# Designing a minibinder against a melibiose operon regulatory protein

Target, the Stieleria maiorica melibiose operon regulatory protein (possibly one domain of it): MTLNTLITRHRVAETQRLLVTSDEQILNIALESGFDSLSRFNRAFKDVTGTKPRSFRKSCRVPITAP

Starting binder, 94 residues: SEEELIELQNKVLDVLLDVIEEFNKGSDYEVDIIAIGKDGRIELRVYPKSEKVKRMSRKEIRKIKSAFRKALKKNGLDPKRYKFTFEQFKYYAQ

This is the structural model for those sequences.
Amino acid sequence: MTLNTLITRHRVAETQRLLVTSDEQILNIALESGFDSLSRFNRAFKDVTGTKPRSFRKSCRVPITAP
Amino acid sequence: SEEELIELQNKVLDVLLDVIEEFNKGSDYEVDIIAIGKDGRIELRVYPKSEKVKRMSRKEIRKIKSAFRKALKKNGLDPKRYKFTFEQFKYYAQ
Repeated sequence: MTLNTLITRHRVAETQRLLVTSDEQILNIALESGFDSLSRFNRAFKDVTGTKPRSFRKSCRVPITAP
Repeated sequence: SEEELIELQNKVLDVLLDVIEEFNKGSDYEVDIIAIGKDGRIELRVYPKSEKVKRMSRKEIRKIKSAFRKALKKNGLDPKRYKFTFEQFKYYAQ
């Protein structure tokens, strides 16, 4: 496993955490996680997780049902 | 609200990135989004994939803008709310 691959996987993990814990703009999340290109972020995220960032965020948002 | 604006912007970006991904695979260019403003201004950068590649022509830019607008409309978004600006760069090795 290369250093670049390890860095990319760490960056994707950062973005997953931010996607789950905030409603922040996805472009900003990519930048905060060390990506310099939204297109490369989107591809790297799909390569690591199998899904797009927005789709991942939506899958982590369950409906709140309360009395 | 700010949350609603951010989600709208994220939806717009998601739609445009699908178009960009398909375009980048099938062309001599790498197009990327670098900003989306509250006023609907979307800033894009264009990088040629090799030194021989000429700048995107006005006709080529109009084609990708049309694809953006069609994709926005298909996803329930108003294309007239968005303005696309393209900045073209020289080839960079790596």

The site on the target combines hydrophobic residues (Ile26, Leu27, Leu38), polar ones (Gln25, Ser37, Ser39, Asn42) and several basic side chains. The binder meets it with its first helix and first strand. All structures and outcomes here are computed rather than measured, and real binding may differ.

Each variant is made from the best design so far, called the reference, and compared with it. Mutations always refer to the binder.

## The first strand, a loop and the first helix

Problem: Does p.Ala35Arg render the binder less effective at binding the target?

Solution: No, it is predicted to be about equally effective, so the reference stays. Alanine and arginine at this strand position both only graze target Leu27, which suggests that the longer side chain finds nothing useful to do.

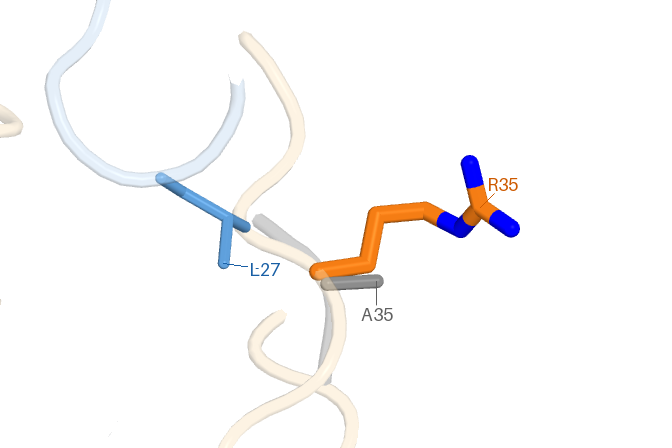
Close-up of p.Ala35Arg beside target Leu27, with the old side chain gray, the new one orange and target residues blue. In every panel, a dashed line is a polar contact in that particular model; some don't hold up in repeat predictions, and the text doesn't count them.

Problem: If p.Lys52Ser went into the binder, would the complex be more or less stable?

Solution: About equally stable in the prediction, and the mutation is not kept. Neither lysine nor serine in this binder loop makes lasting contact with the target.

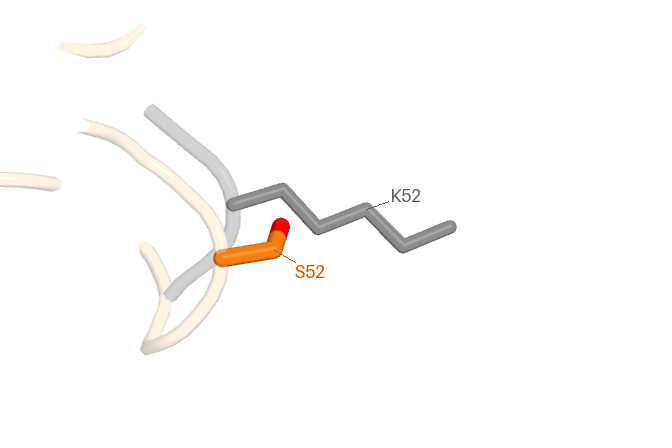
Close-up of p.Lys52Ser, with no target residue near enough to draw.

Problem: Does p.Glu21Arg make the binder stick better?

Solution: No, predicted binding worsens, and the reference stands. Binder Glu21, on the first helix, forms a salt bridge with target Lys46. The variant has no reliable placement, plausibly because reversing the charge turns attraction into repulsion.

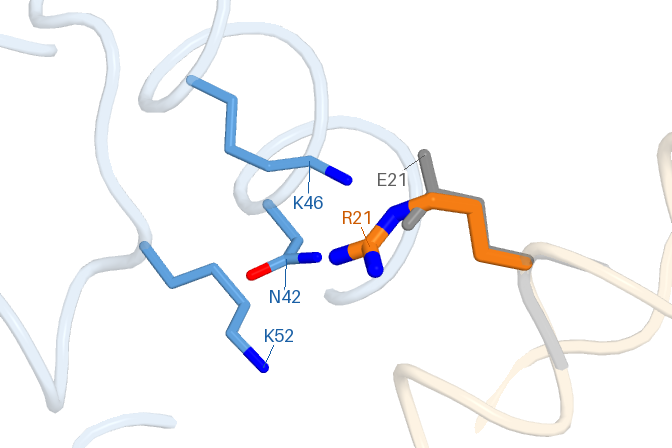
The p.Glu21Arg mutation overlaid on the reference pose, with target Asn42, Lys46 and Lys52.

Problem: Can I order p.Asn10Lys, p.Val31Phe and p.Ile34Leu together without worrying about losing binding?

Solution: No, predicted binding drops, and the set is discarded. In the reference, binder Asn10 rests against target Gln25 and Ile26 and hydrogen-bonds to the Ile26 backbone. On the strand, Val31 bonds through its backbone to target Ser39, while Ile34 brushes target Leu27. The variant's position is uncertain. Lysine may be unwelcome near the target's arginines, but no single mutation can be blamed.

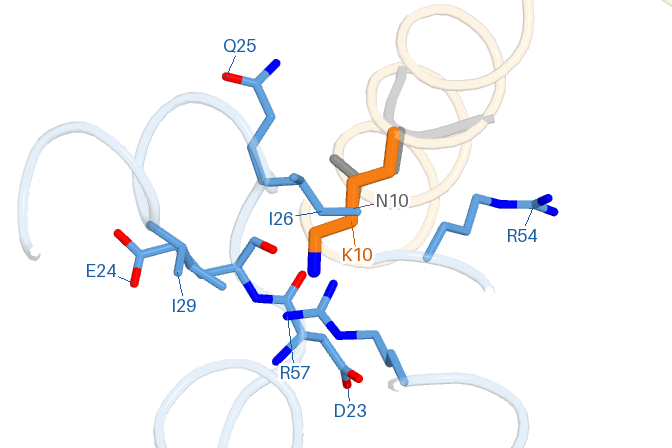
The p.Asn10Lys mutation overlaid on the reference pose, with target residues including Gln25, Ile26, Arg54 and Arg57.

## Polar contacts along the helix and strand

Problem: Do p.Lys11Asn and p.Asp14Glu together render the binder less effective?

Solution: No, predicted binding is about equal, and neither is kept. Binder position 11 lies against target Arg54 before and after. Binder Glu14 touches target Lys52 and Arg54, and its salt bridge goes to Arg54, whereas that of Asp14 goes to Lys52. One charge pair seems simply to replace another.

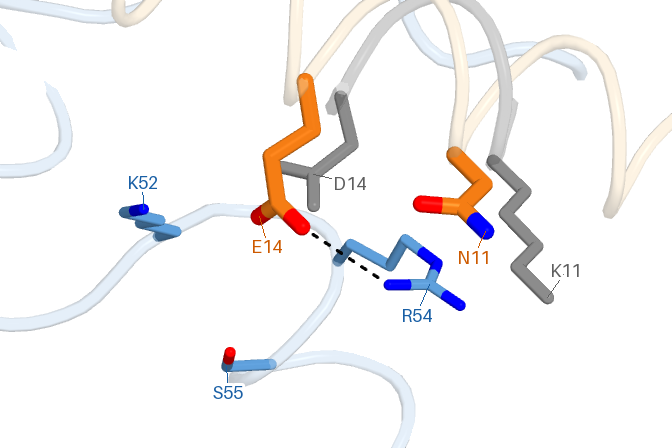
Close-up of p.Asp14Glu and p.Lys11Asn with target Lys52, Arg54 and Ser55.

Problem: With p.Gln9Arg, would the complex be more or less stable?

Solution: Computed stability is about the same, leaving the reference in place. Arginine preserves this helix position's hydrogen bond to target Gln25. Binder Leu13 gains contact with target Ile26 and Leu27, and binder Asp14 packs against target Lys52, without evident benefit.

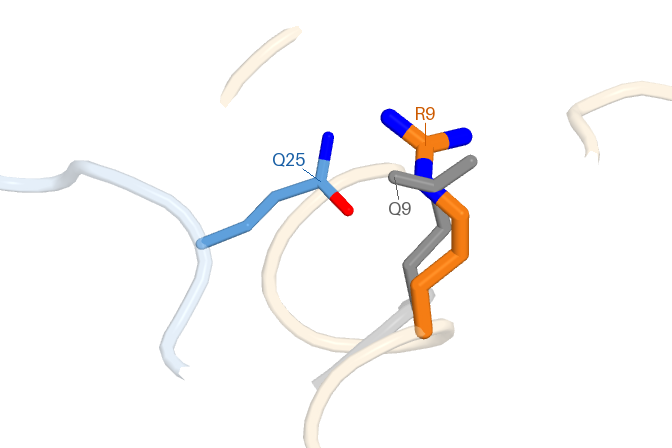
Close-up of p.Gln9Arg with target Gln25.

Problem: Does p.Glu30Val help the binder stick?

Solution: No, predicted binding stays roughly where it is, and the reference is unchanged. Valine gives up the salt bridge from binder Glu30 to target Arg43, while binder Leu13 again reaches target Ile26 and Leu27. The bridge appears dispensable, perhaps because exposed charges are already well solvated.

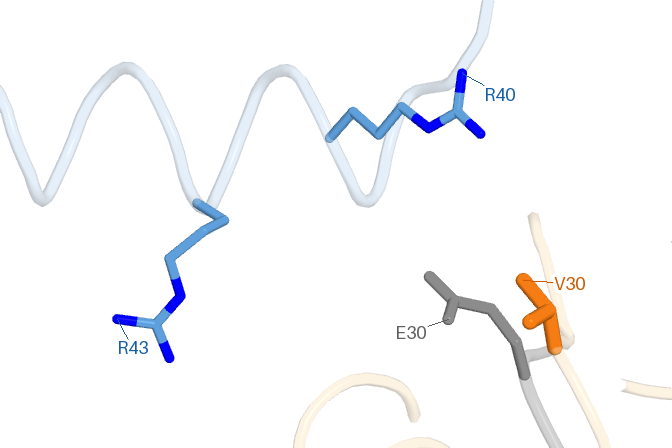
Close-up of p.Glu30Val with target Arg40 and Arg43.

Problem: Can I order p.Ile20Thr, p.Asp32Leu and p.Ile33Phe together without risking binding?

Solution: No, binding is expected to fall, so none is carried forward. Binder Ile20 and Ile33 only skim target Ser39 and Leu38, respectively. Binder Asp32, however, hydrogen-bonds to target Ser37 and Ser39 and to the backbone of Leu38 and Ser39. The variant cannot be placed with confidence. Leucine's side chain cannot make such bonds, a likely cause, though it is not tested alone.

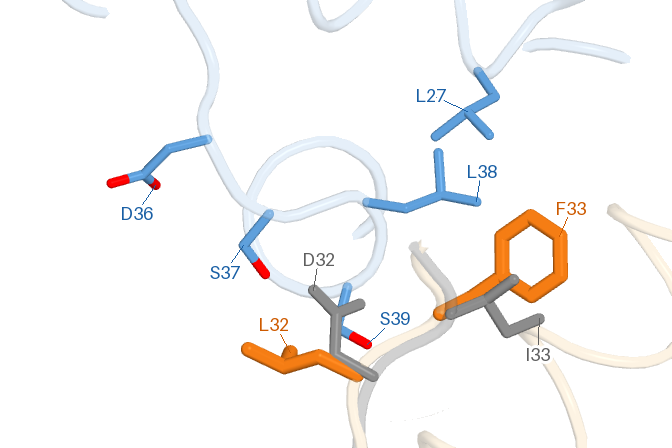
The p.Asp32Leu and p.Ile33Phe mutations overlaid on the reference pose, with target residues including Ser37, Leu38 and Ser39.

## The helix facing target Gln25 and Arg54

Problem: Does p.Gln9Leu render the binder less effective?

Solution: No, it is predicted to be more effective, and this variant becomes the reference. Leucine trades the hydrogen bond to target Gln25 for packing against it. Binder Ile36 gains a backbone hydrogen bond to that glutamine, and binder Leu13 meets target Ile26 and Leu27, although binder Asp14 loses touch with target Arg54. Since the Leu13 contacts also arise in neutral variants, the gain may come from a snugger fit around Gln25.

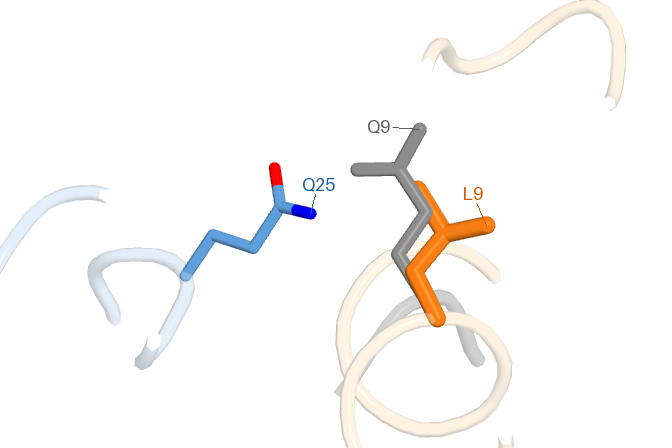
Close-up of p.Gln9Leu with target Gln25.

Problem: If p.Asn10Asp went in, would the complex be more or less stable?

Solution: Far more stable, as modelled, making this the new reference. Aspartate keeps the packing against target Ile26 and the hydrogen bond to its backbone, and adds a salt bridge to target Arg57. Nearly identical in shape to asparagine, it probably supplies charge without spoiling the fit. Nearby, binder Asp14 regains target Arg54, and binder Leu9 slips off target Gln25.

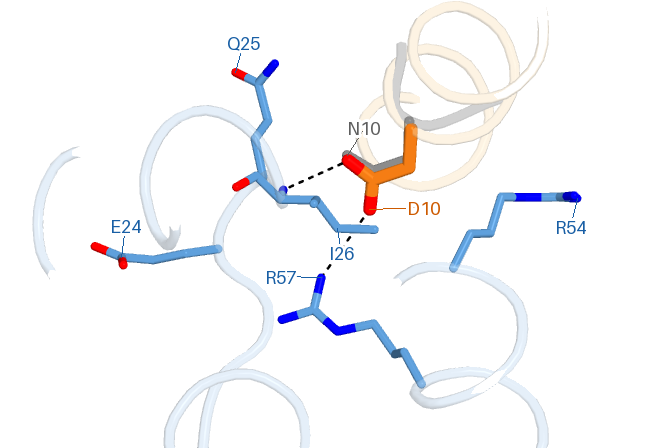
Close-up of p.Asn10Asp with target residues including Ile26, Arg54 and Arg57.

Problem: Do p.Glu7Asp and p.Leu72Phe together make the binder stick better?

Solution: Yes, predicted binding improves, and both join the reference. The shorter acid at binder position 7 retains the salt bridge to target Arg54, while position 72, on the second helix, has no lasting target contact either way. Binder Leu9 returns to target Gln25, binder Asp32 packs against target Ser39, and binder Arg45 hydrogen-bonds to the target Asp36 backbone. Binder Asp14 and Val31 lose their links to target Arg54 and Ser39, respectively. These shifts do not reveal which mutation helps.

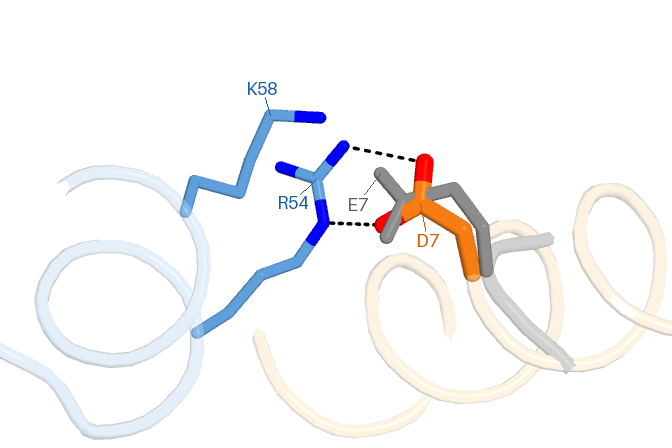
Close-up of p.Glu7Asp with target Arg54 and Lys58.

Problem: Can I order p.Ile6Trp, p.Asp14Thr and p.Leu17Ile together and count on keeping binding?

Solution: No, predicted binding falls sharply, and the reference holds. In the reference helix, Ile6 leans on target Gln25, Asp14 pairs with target Lys52, and Leu17 nestles against target Leu38 and Asn42. No dependable complex emerges for the variant. Added bulk, lost charge and altered branching could each contribute.

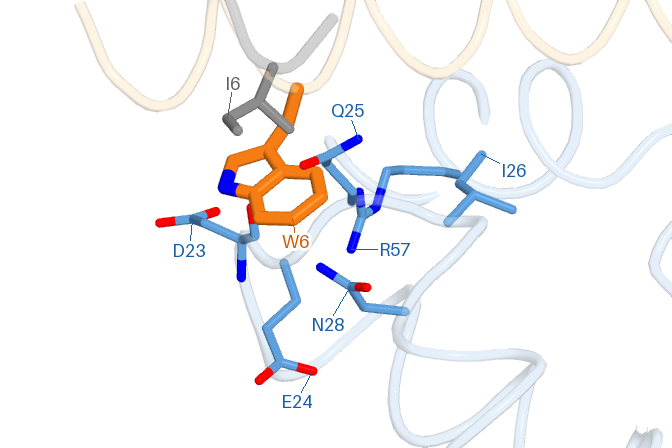
The p.Ile6Trp mutation overlaid on the reference pose, with target residues including Asp23, Glu24 and Gln25.

## Along the length of the first helix

Problem: Do p.Glu3Lys, p.Asp14Glu and p.Ala35Asn together render the binder less effective?

Solution: No, more effective according to the prediction, and all three enter the reference. Binder Glu3 sits near the like-charged target Asp23, whereas Lys3 packs against it and forms a salt bridge. Binder Glu14 touches target Lys52 without the former bridge, and binder Asn35, like alanine, scarcely reaches target Leu27. Target Leu38 gains binder Ile33 as a partner and loses Leu13. The charge reversal is a plausible explanation, but no variant isolates it.

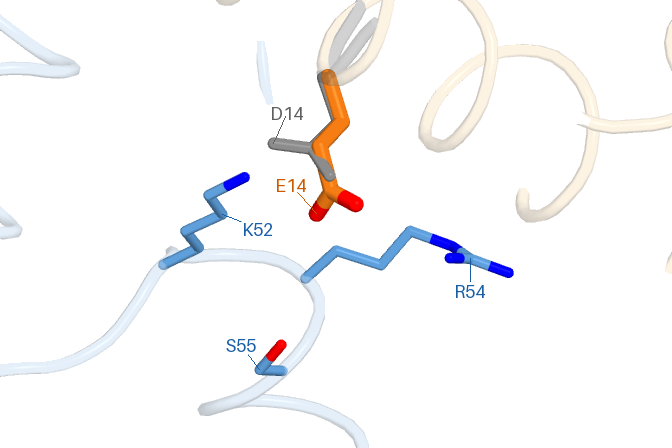
Close-up of p.Asp14Glu with target Lys52, Arg54 and Ser55.

Problem: With p.Asp10Thr, would the complex be more or less stable?

Solution: Much less stable by prediction, and the reference keeps Asp10, which bonds to target Arg57 and the Ile26 backbone. The variant has no trustworthy binding position. Uncharged asparagine supports a complex in earlier designs, so threonine's branched shape probably matters alongside the lost charge.

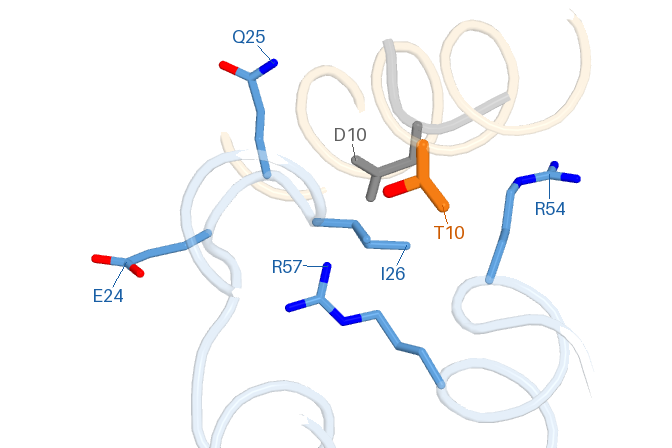
The p.Asp10Thr mutation overlaid on the reference pose, with target residues including Ile26, Arg54 and Arg57.

Problem: Does p.Leu17Tyr make the binder stick better?

Solution: No, predicted binding is far worse, so leucine stays. Tyrosine keeps contact with target Leu38 and Asn42 and adds Ser39. Binder Leu13 regains target Leu38, and binder Glu14 bridges to target Arg54. Yet binder Asp32 loses its hydrogen bonds to target Ser37 and Ser39, including the Ser39 backbone. The large ring seems to crowd that network, at a cost the new contacts cannot repay.

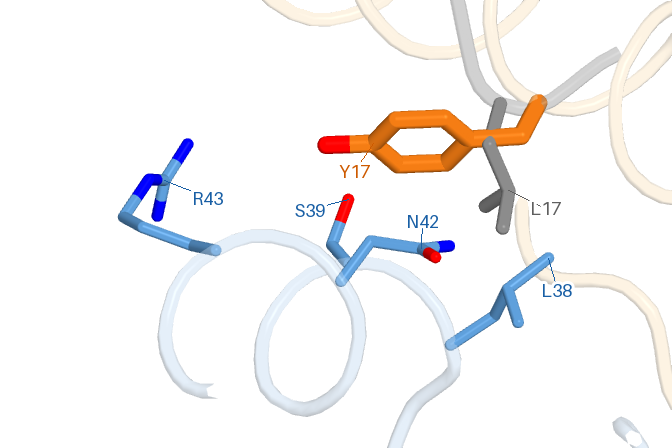
Close-up of p.Leu17Tyr with target Leu38, Ser39, Asn42 and Arg43.

Problem: Can I order p.Asp10Gln without worrying about losing binding?

Solution: No, a steep drop is expected, and the mutation is rejected. The variant yields no convincing complex. Glutamine cannot form a salt bridge with target Arg57, and, being longer than aspartate or asparagine, it probably fits poorly against the target Ile26 backbone.

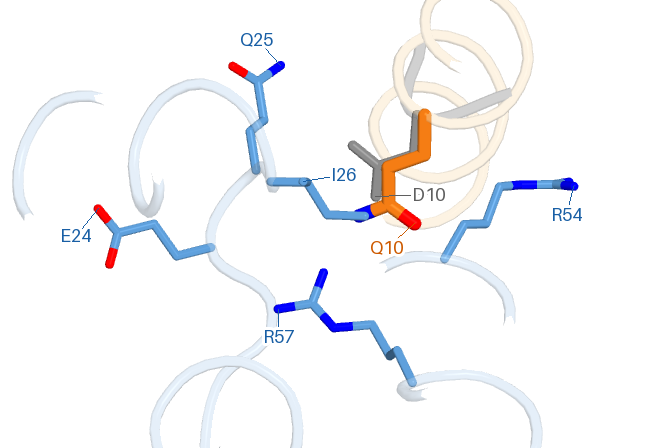
The p.Asp10Gln mutation overlaid on the reference pose, with target residues including Ile26, Arg54 and Arg57.

## The whole interface

The best design carries p.Glu3Lys, p.Glu7Asp, p.Gln9Leu, p.Asn10Asp, p.Asp14Glu, p.Ala35Asn and p.Leu72Phe. Its interface is modelled with confidence, and its predicted binding is far better than that of the starting binder.

Final binder: SEKELIDLLDKVLEVLLDVIEEFNKGSDYEVDIINIGKDGRIELRVYPKSEKVKRMSRKEIRKIKSAFRKAFKKNGLDPKRYKFTFEQFKYYAQ

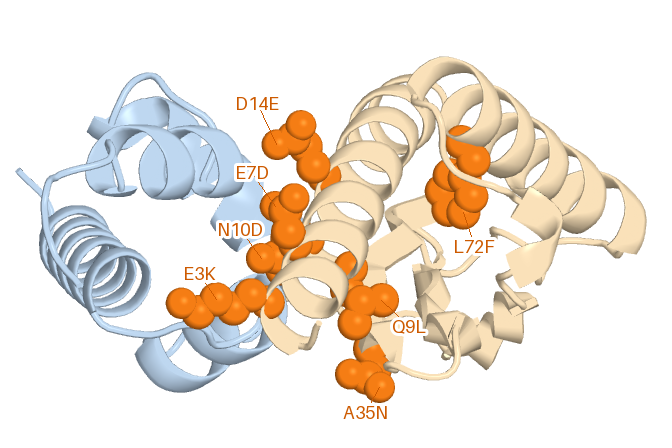
The final complex, with the target pale blue, the binder pale orange and side chains that differ from the start as orange spheres.

Above all, the predictions favor aspartate at binder position 10, a short acid that reaches both the target Ile26 backbone and Arg57. They also appear to favor keeping binder Asp32 bonded to target Ser37 through Ser39, with a modestly sized leucine at binder position 17 against target Leu38 and Asn42.

Around these anchors, the favored binder sets hydrophobic Ile6 and Leu9 against target Gln25, and Leu13 against target Ile26 and Leu27. Its charges complement the site: Asp7 faces target Arg54, Glu14 and Asp18 face target Lys52, and Lys3 faces target Asp23, though none of these is tested alone. Binder positions 30, 35 and 52 tolerate the substitutions tried.

The predictions argue against threonine or glutamine at binder position 10, tyrosine at 17, arginine at 21, and changes that disturb the hydrogen bonds of binder Asp32, even when they add contacts elsewhere.